# A minibinder against the S1 domain of polyribonucleotide nucleotidyltransferase

Target, the S1 motif domain of the *Christiangramia forsetii* enzyme: GSVYEVKVIKVLDFGAVVEYMDAPGNEVLLHISELAWERTNDVNDVLKLGDVLDVKYFGLDPKTRKDKVSRK

Starting binder, 80 residues: SNEEEEEEELELLADAIISLFDKAAESDGPEARDYLKRAAEIALKNAGRSKAPTVFEKIARLAPDLGEAFEEFKRIVANQ

The predicted pose of the binder on its target:
Amino acid sequence: GSVYEVKVIKVLDFGAVVEYMDAPGNEVLLHISELAWERTNDVNDVLKLGDVLDVKYFGLDPKTRKDKVSRK
Amino acid sequence: SNEEEEEEELELLADAIISLFDKAAESDGPEARDYLKRAAEIALKNAGRSKAPTVFEKIARLAPDLGEAFEEFKRIVANQ
């Protein structure tokens, strides 16, 4: 999958909403299970509002209609 | 509105839980069960018991072929 630079715009207990840096207004959920190879118990331990990071894109899930991205 | 925002967050919660079911399906015994326990914890923390049925409905609609994983997840939620 392609790598994109994103910015954390909202932190949730189960992940983070991130925005593509080169396409403002395009948001995707980065799931808690995709933050690290290690088990993540608290999203705030690994991400903060405003963080910029790289994510890998794995396609569109046709059932949920959400981009599938991972930090792994 | 507040209700529209809540519905959107419950949809995102369902998406996250489905992602954990996918991880469980890729895992064996103890690790798979751990993913389902994590999904149940997240559901209860973010939806509570009052909104858990709504989350269950969203999960079933978005991923209708979950089978035993969904049933185990619901059992864990009921027992916590």

The site spanned the target's strands and loops, with hydrophobic Phe14 and Leu29, polar His31 and Ser33, and charged residues including Lys10, Asp13, Glu34, Arg39, Lys63 and Lys66. The binder met it mainly through helices 1 and 2.

All structures and effects described here were predicted by computation, and none was tested in the laboratory. Each variant was built on and compared with the parent, meaning the best design at that point.

## Phe14 and the surrounding charges

L13Y was predicted to bind worse. In the parent, Leu13 of helix 1 lay against the target's Phe14. Tyrosine is bulkier and more polar and may have fitted that spot less well, but the variant could not be placed reliably on the target.

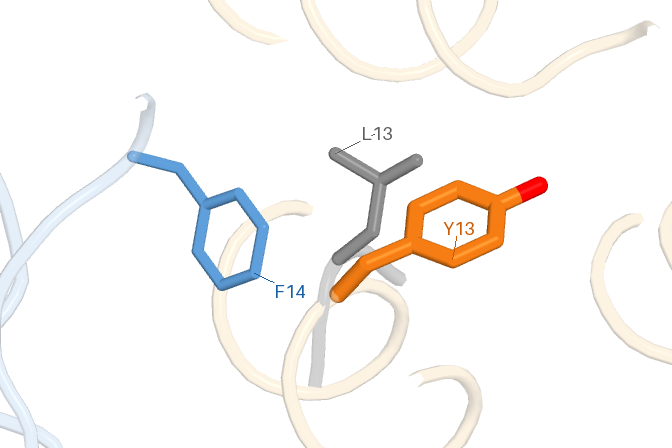
L13Y beside target Phe14, with the old side chain in gray, the new one in orange and the target in blue. Each close-up shows one of several predicted models, with close polar atoms joined by dashes; the text counts only contacts that most of the models share.

K23D with L62R left predicted affinity about the same, and the parent was kept. Binder Lys23, in helix 1, had touched the target's Ser33 and formed a salt bridge with Glu34, while lying near the like charge of Lys72. Binder Leu62, in helix 3, had only grazed target Lys63. The new contacts were uncertain, so it was unclear why giving up a salt bridge carried no net cost.

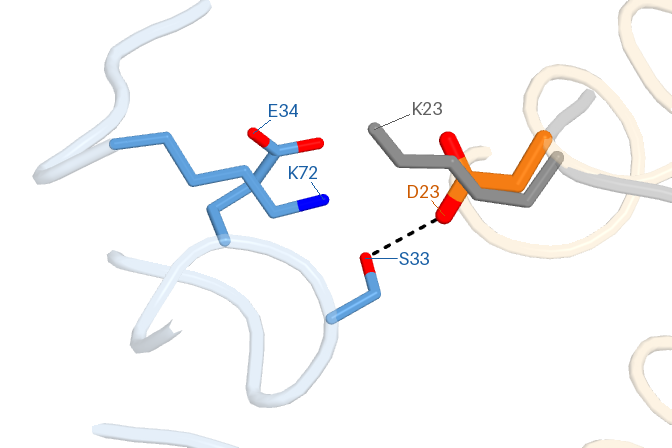
K23D with target Ser33, Glu34 and Lys72.

Combining L12V and R38Y weakened the modelled interaction. Leu12 of helix 1 had covered the target's Phe14 and Leu29, and Arg38 of helix 2 had rested against target Arg39 despite their shared charge. The shorter valine may have reached the hydrophobic surface less well, but there was no dependable pose, and either edit could have been responsible.

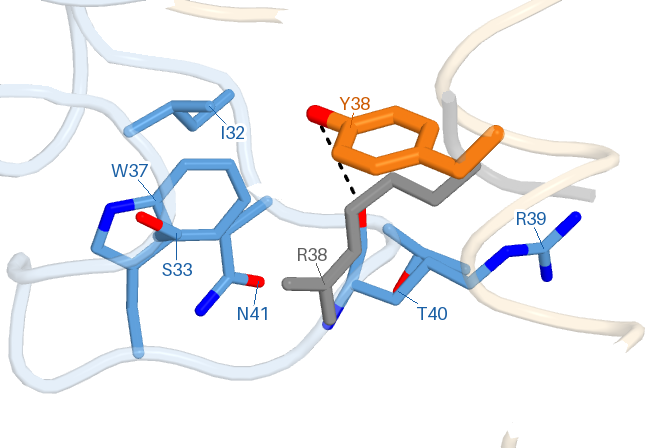
R38Y among target Ile32, Ser33, Trp37, Arg39, Thr40 and Asn41.

E9Q with N46L decreased predicted affinity. Glu9 of helix 1 had made a salt bridge with target Lys10, while Asn46 of helix 2 had contacted target Asp13 and Phe14. The variant's placement was uncertain. Removing the charge opposite a lysine and putting a nonpolar group beside an aspartate were both plausible costs.

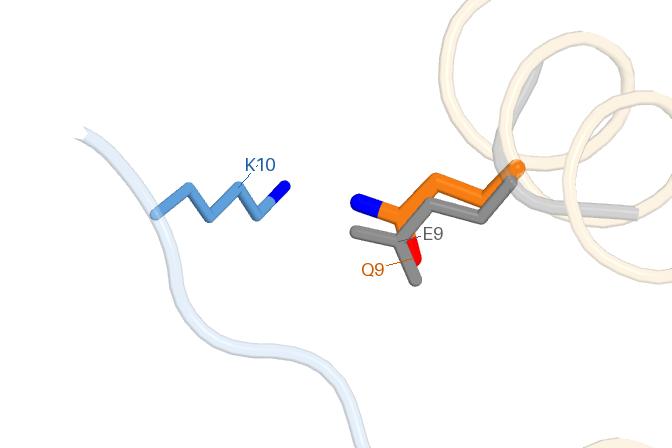
E9Q near target Lys10, with the variant laid onto the parent's pose.

L12D was predicted to be harmful. It replaced the binder leucine that met target Phe14 and Leu29 with a short, charged side chain. No trustworthy pose emerged, but a carboxylate would probably gain little from shedding water against these nonpolar residues.

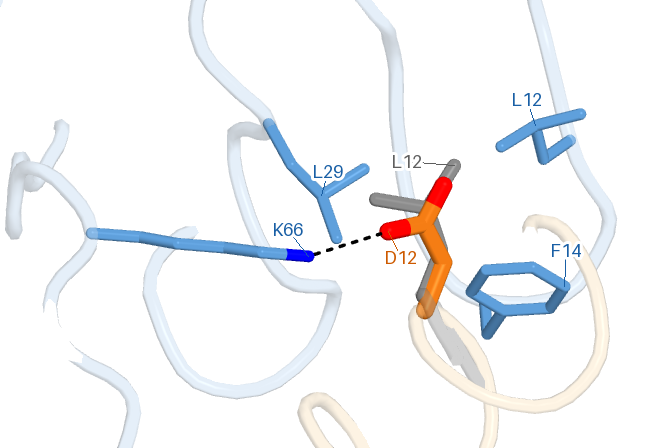
Binder edit L12D with the target's Leu12, Phe14, Leu29 and Lys66.

## The His31 region and the nearby lysines

With L20F and K23D together, the modelled interaction became much stronger, and this variant became the parent. In helix 1, Leu20 had hardly reached target Ser33, whereas Phe20 lay against target His31 and Ile32. Binder Asp23 gave up the lysine's salt bridge and sat near the like charge of target Glu34, but formed a hydrogen bond to Ser33. Binder Ser19 lost its own bond to that serine, and binder Arg38 gained one to the backbone of target Thr40.

The aromatic ring may have filled space that leucine left open. K23D had also appeared in an earlier neutral pair, but neither edit was tried alone, so the gain belonged to the combination.

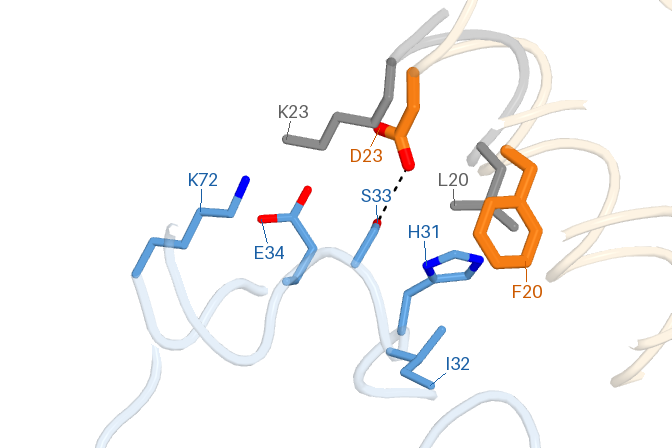
L20F and K23D with target His31, Ile32, Ser33, Glu34 and Lys72.

L62R on its own was predicted to be tolerated, with no gain, and was not kept. The binder leucine had made only glancing contact with target Lys63, and the arginine lay near positively charged target Lys66. This peripheral position probably allowed solvent to screen the repulsion.

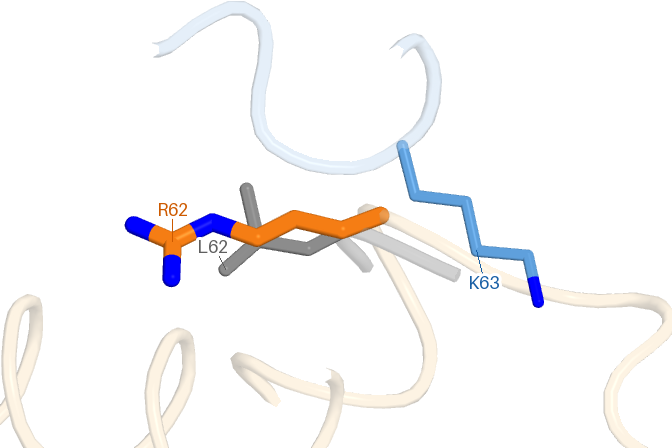
L62R beside target Lys63.

A16S made no appreciable difference to predicted affinity, so alanine stayed. Ala16 of helix 1 sat against target Phe14, with a backbone hydrogen bond to target His31. Serine preserved both contacts and added a hydrogen bond to His31, which may only have repaid the cost of taking its hydroxyl out of water.

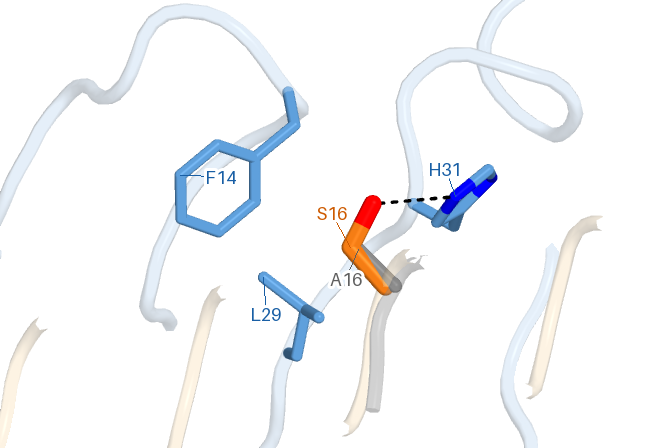
A16S with target Phe14, Leu29 and His31.

## The Phe14 patch and the Lys63 loop

L13D was predicted to be severely damaging. Binder Leu13 had provided a nonpolar surface for target Phe14, and the aspartate variant had no well-defined pose. Together with L13Y, this suggested that the position suited a hydrophobic side chain of moderate size.

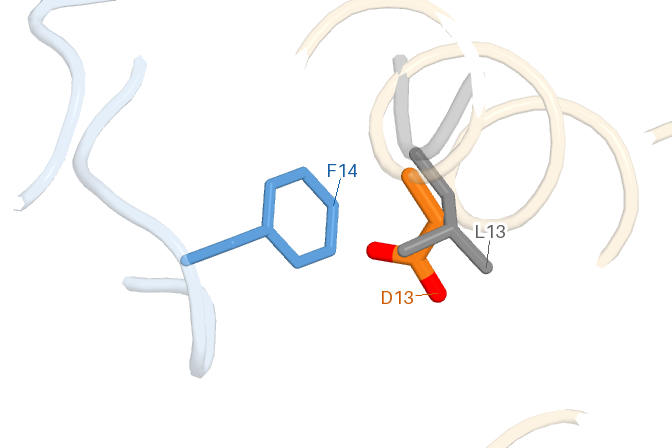
L13D near target Phe14, with the variant superimposed on the parent's pose.

Predicted affinity decreased sharply with L12P. Proline still touched target Phe14, as leucine had, but the salt bridge from binder Glu9 to target Lys10 disappeared, and one formed between binder Glu11 and target Lys66. Proline lacks the backbone NH that a helix uses for hydrogen bonding, so it may have distorted this part of helix 1.

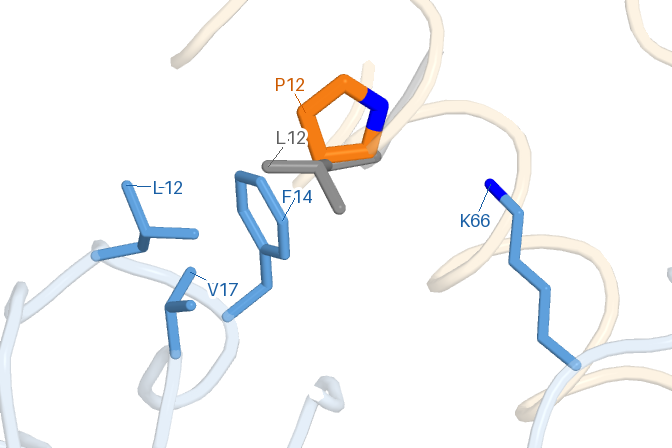
Binder edit L12P with the target's Leu12, Phe14, Val17 and Lys66.

L66D was predicted to bind better and was carried forward. Leu66, in a binder loop, had leaned on target Lys63, and aspartate turned that contact into a salt bridge. Packing was lost between binder Asp15 and target Lys66, and between binder Ala63 and target Lys63. The new charge pair apparently outweighed those losses.

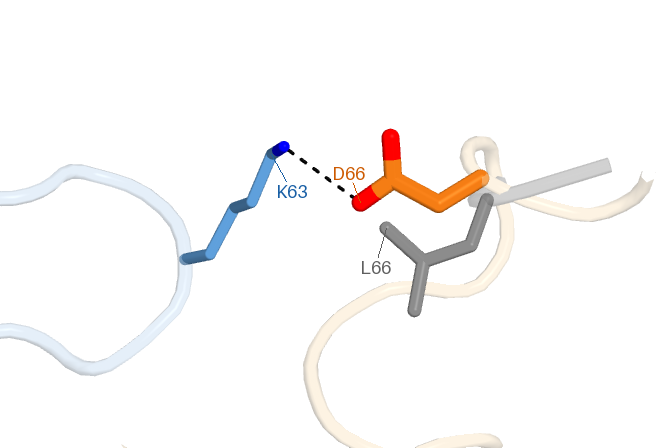
L66D beside target Lys63.

A16K made the modelled interaction much weaker. The binder's alanine had been tucked against target Phe14, with a backbone hydrogen bond to target His31. The lysine's contacts could not be established. Since serine had been tolerated, the likeliest reading was that a long, charged side chain did not fit there.

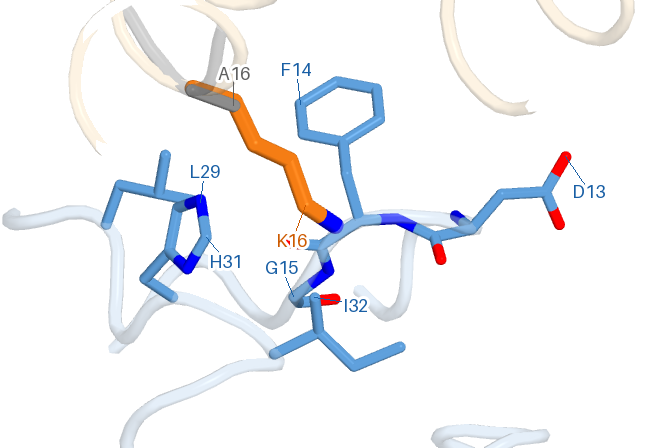
A16K laid onto the parent's pose, among target Asp13, Phe14, Gly15, Leu29, His31 and Ile32.

The pair L12E and L13M was predicted to bind far worse. Both new side chains still met target Phe14, as the leucines had. Binder Glu12 added a salt bridge to target Lys66, and binder Glu9 gained contact with target Leu12. However, binder Asn46 lost its hydrogen bond to target Asp13 and its packing against Asp13 and Phe14. Those losses, or a charge on the hydrophobic patch, may have explained the result, but the two edits could not be separated.

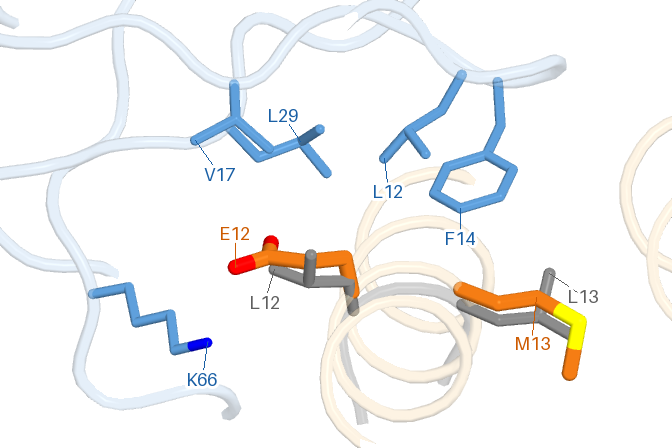
Binder edits L12E and L13M with the target's Leu12, Phe14, Val17, Leu29 and Lys66.

L12F caused a large decrease in predicted affinity. In this parent, binder Leu12 contacted only target Phe14, whereas phenylalanine also reached Val17 and Leu29. Binder Asp22 gained a salt bridge with target Lys68 as well. These added contacts did not explain the outcome, although the rigid ring may have strained the fit.

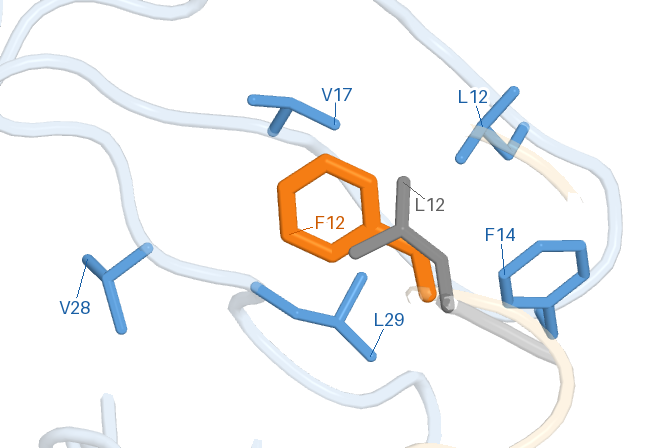
Binder edit L12F with the target's Leu12, Phe14, Val17, Val28 and Leu29.

## Glu34, Arg39 and the periphery

S19Y was predicted to be advantageous and became part of the parent. Ser19 of helix 1 had contacted only target His31. Tyrosine kept that contact, extended to target Glu34 and Lys68, and formed a hydrogen bond with Glu34. It probably suited this mixed surface by offering both a ring for packing and a polar tip.

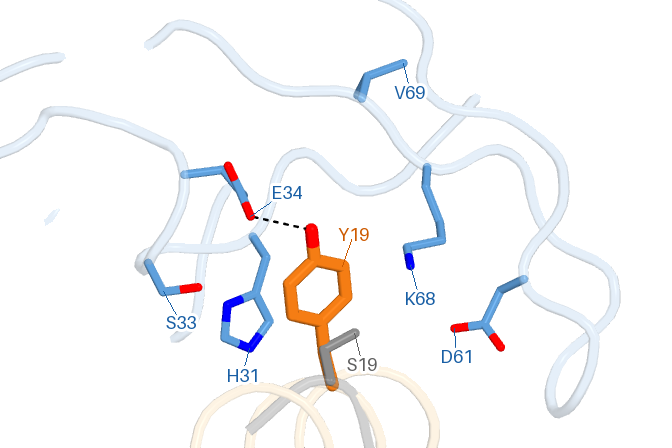
S19Y among target His31, Ser33, Glu34, Asp61, Lys68 and Val69.

D34N with R38K weakened the modelled interaction. In helix 2, Asp34 had formed a salt bridge with target Arg39, while Arg38 had lain against that arginine and bonded to the backbone of target Thr40. Asn34 made no lasting contact, and Lys38 merely brushed target Asn41. Losing hold of this loop was the likely cost, with each edit's share unknown.

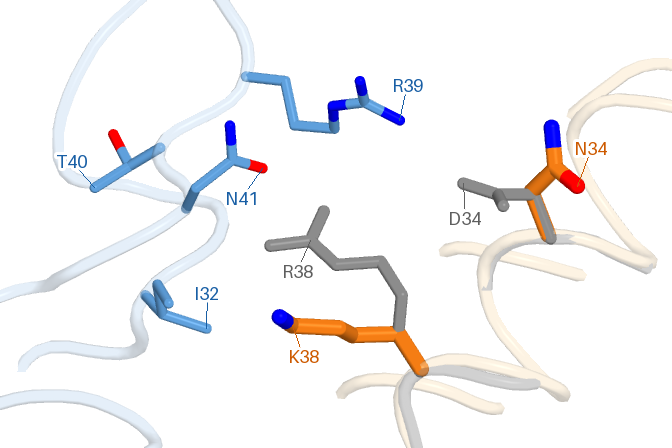
D34N and R38K with target Ile32, Arg39, Thr40 and Asn41.

S27A was predicted to be harmless but brought no benefit, and it was not adopted. Neither serine nor alanine at this binder loop position touched the target consistently, which fitted the lack of effect.

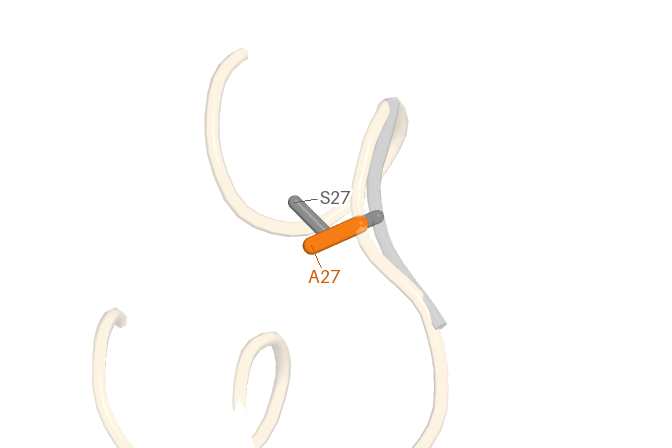
S27A, with no target residue close enough to be drawn.

## The whole interface

The best design carried S19Y, L20F, K23D and L66D. It was predicted to bind far better than the starting binder, and its interface was modelled with confidence.

Final binder: SNEEEEEEELELLADAIIYFFDDAAESDGPEARDYLKRAAEIALKNAGRSKAPTVFEKIARLAPDDGEAFEEFKRIVANQ

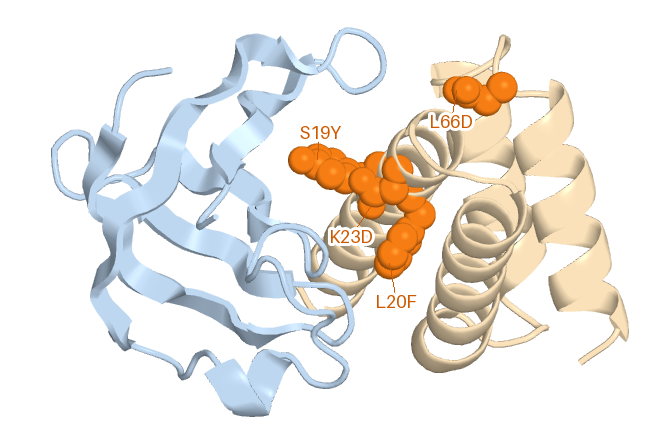
The final complex, with the target in pale blue, the binder in pale orange and the side chains changed by S19Y, L20F, K23D and L66D as orange spheres.

The predictions favored a close, largely nonpolar fit around target Phe14, supplied by binder Leu12, Leu13 and a small residue at position 16, with Ile42 and Asn46 alongside. Near target His31 they favored aromatic binder residues: Tyr19, which also bonded to target Glu34, and Phe20, introduced together with Asp23.

At the edges, the preferred design set acidic binder residues against basic target ones: Asp66 with Lys63, Glu9 with Lys10, and Asp34 with Arg39, beside binder Arg38 and its bond to the target backbone. Of these positions, only 66 was tested alone. Edits at binder positions 27 and 62 mattered little.

The changes to avoid, according to the predictions, were acidic or aromatic residues at binder positions 12 and 13, proline at 12 and lysine at 16. Around target Phe14, the size and chemistry of a side chain appeared to count for more than the extra contacts it could make.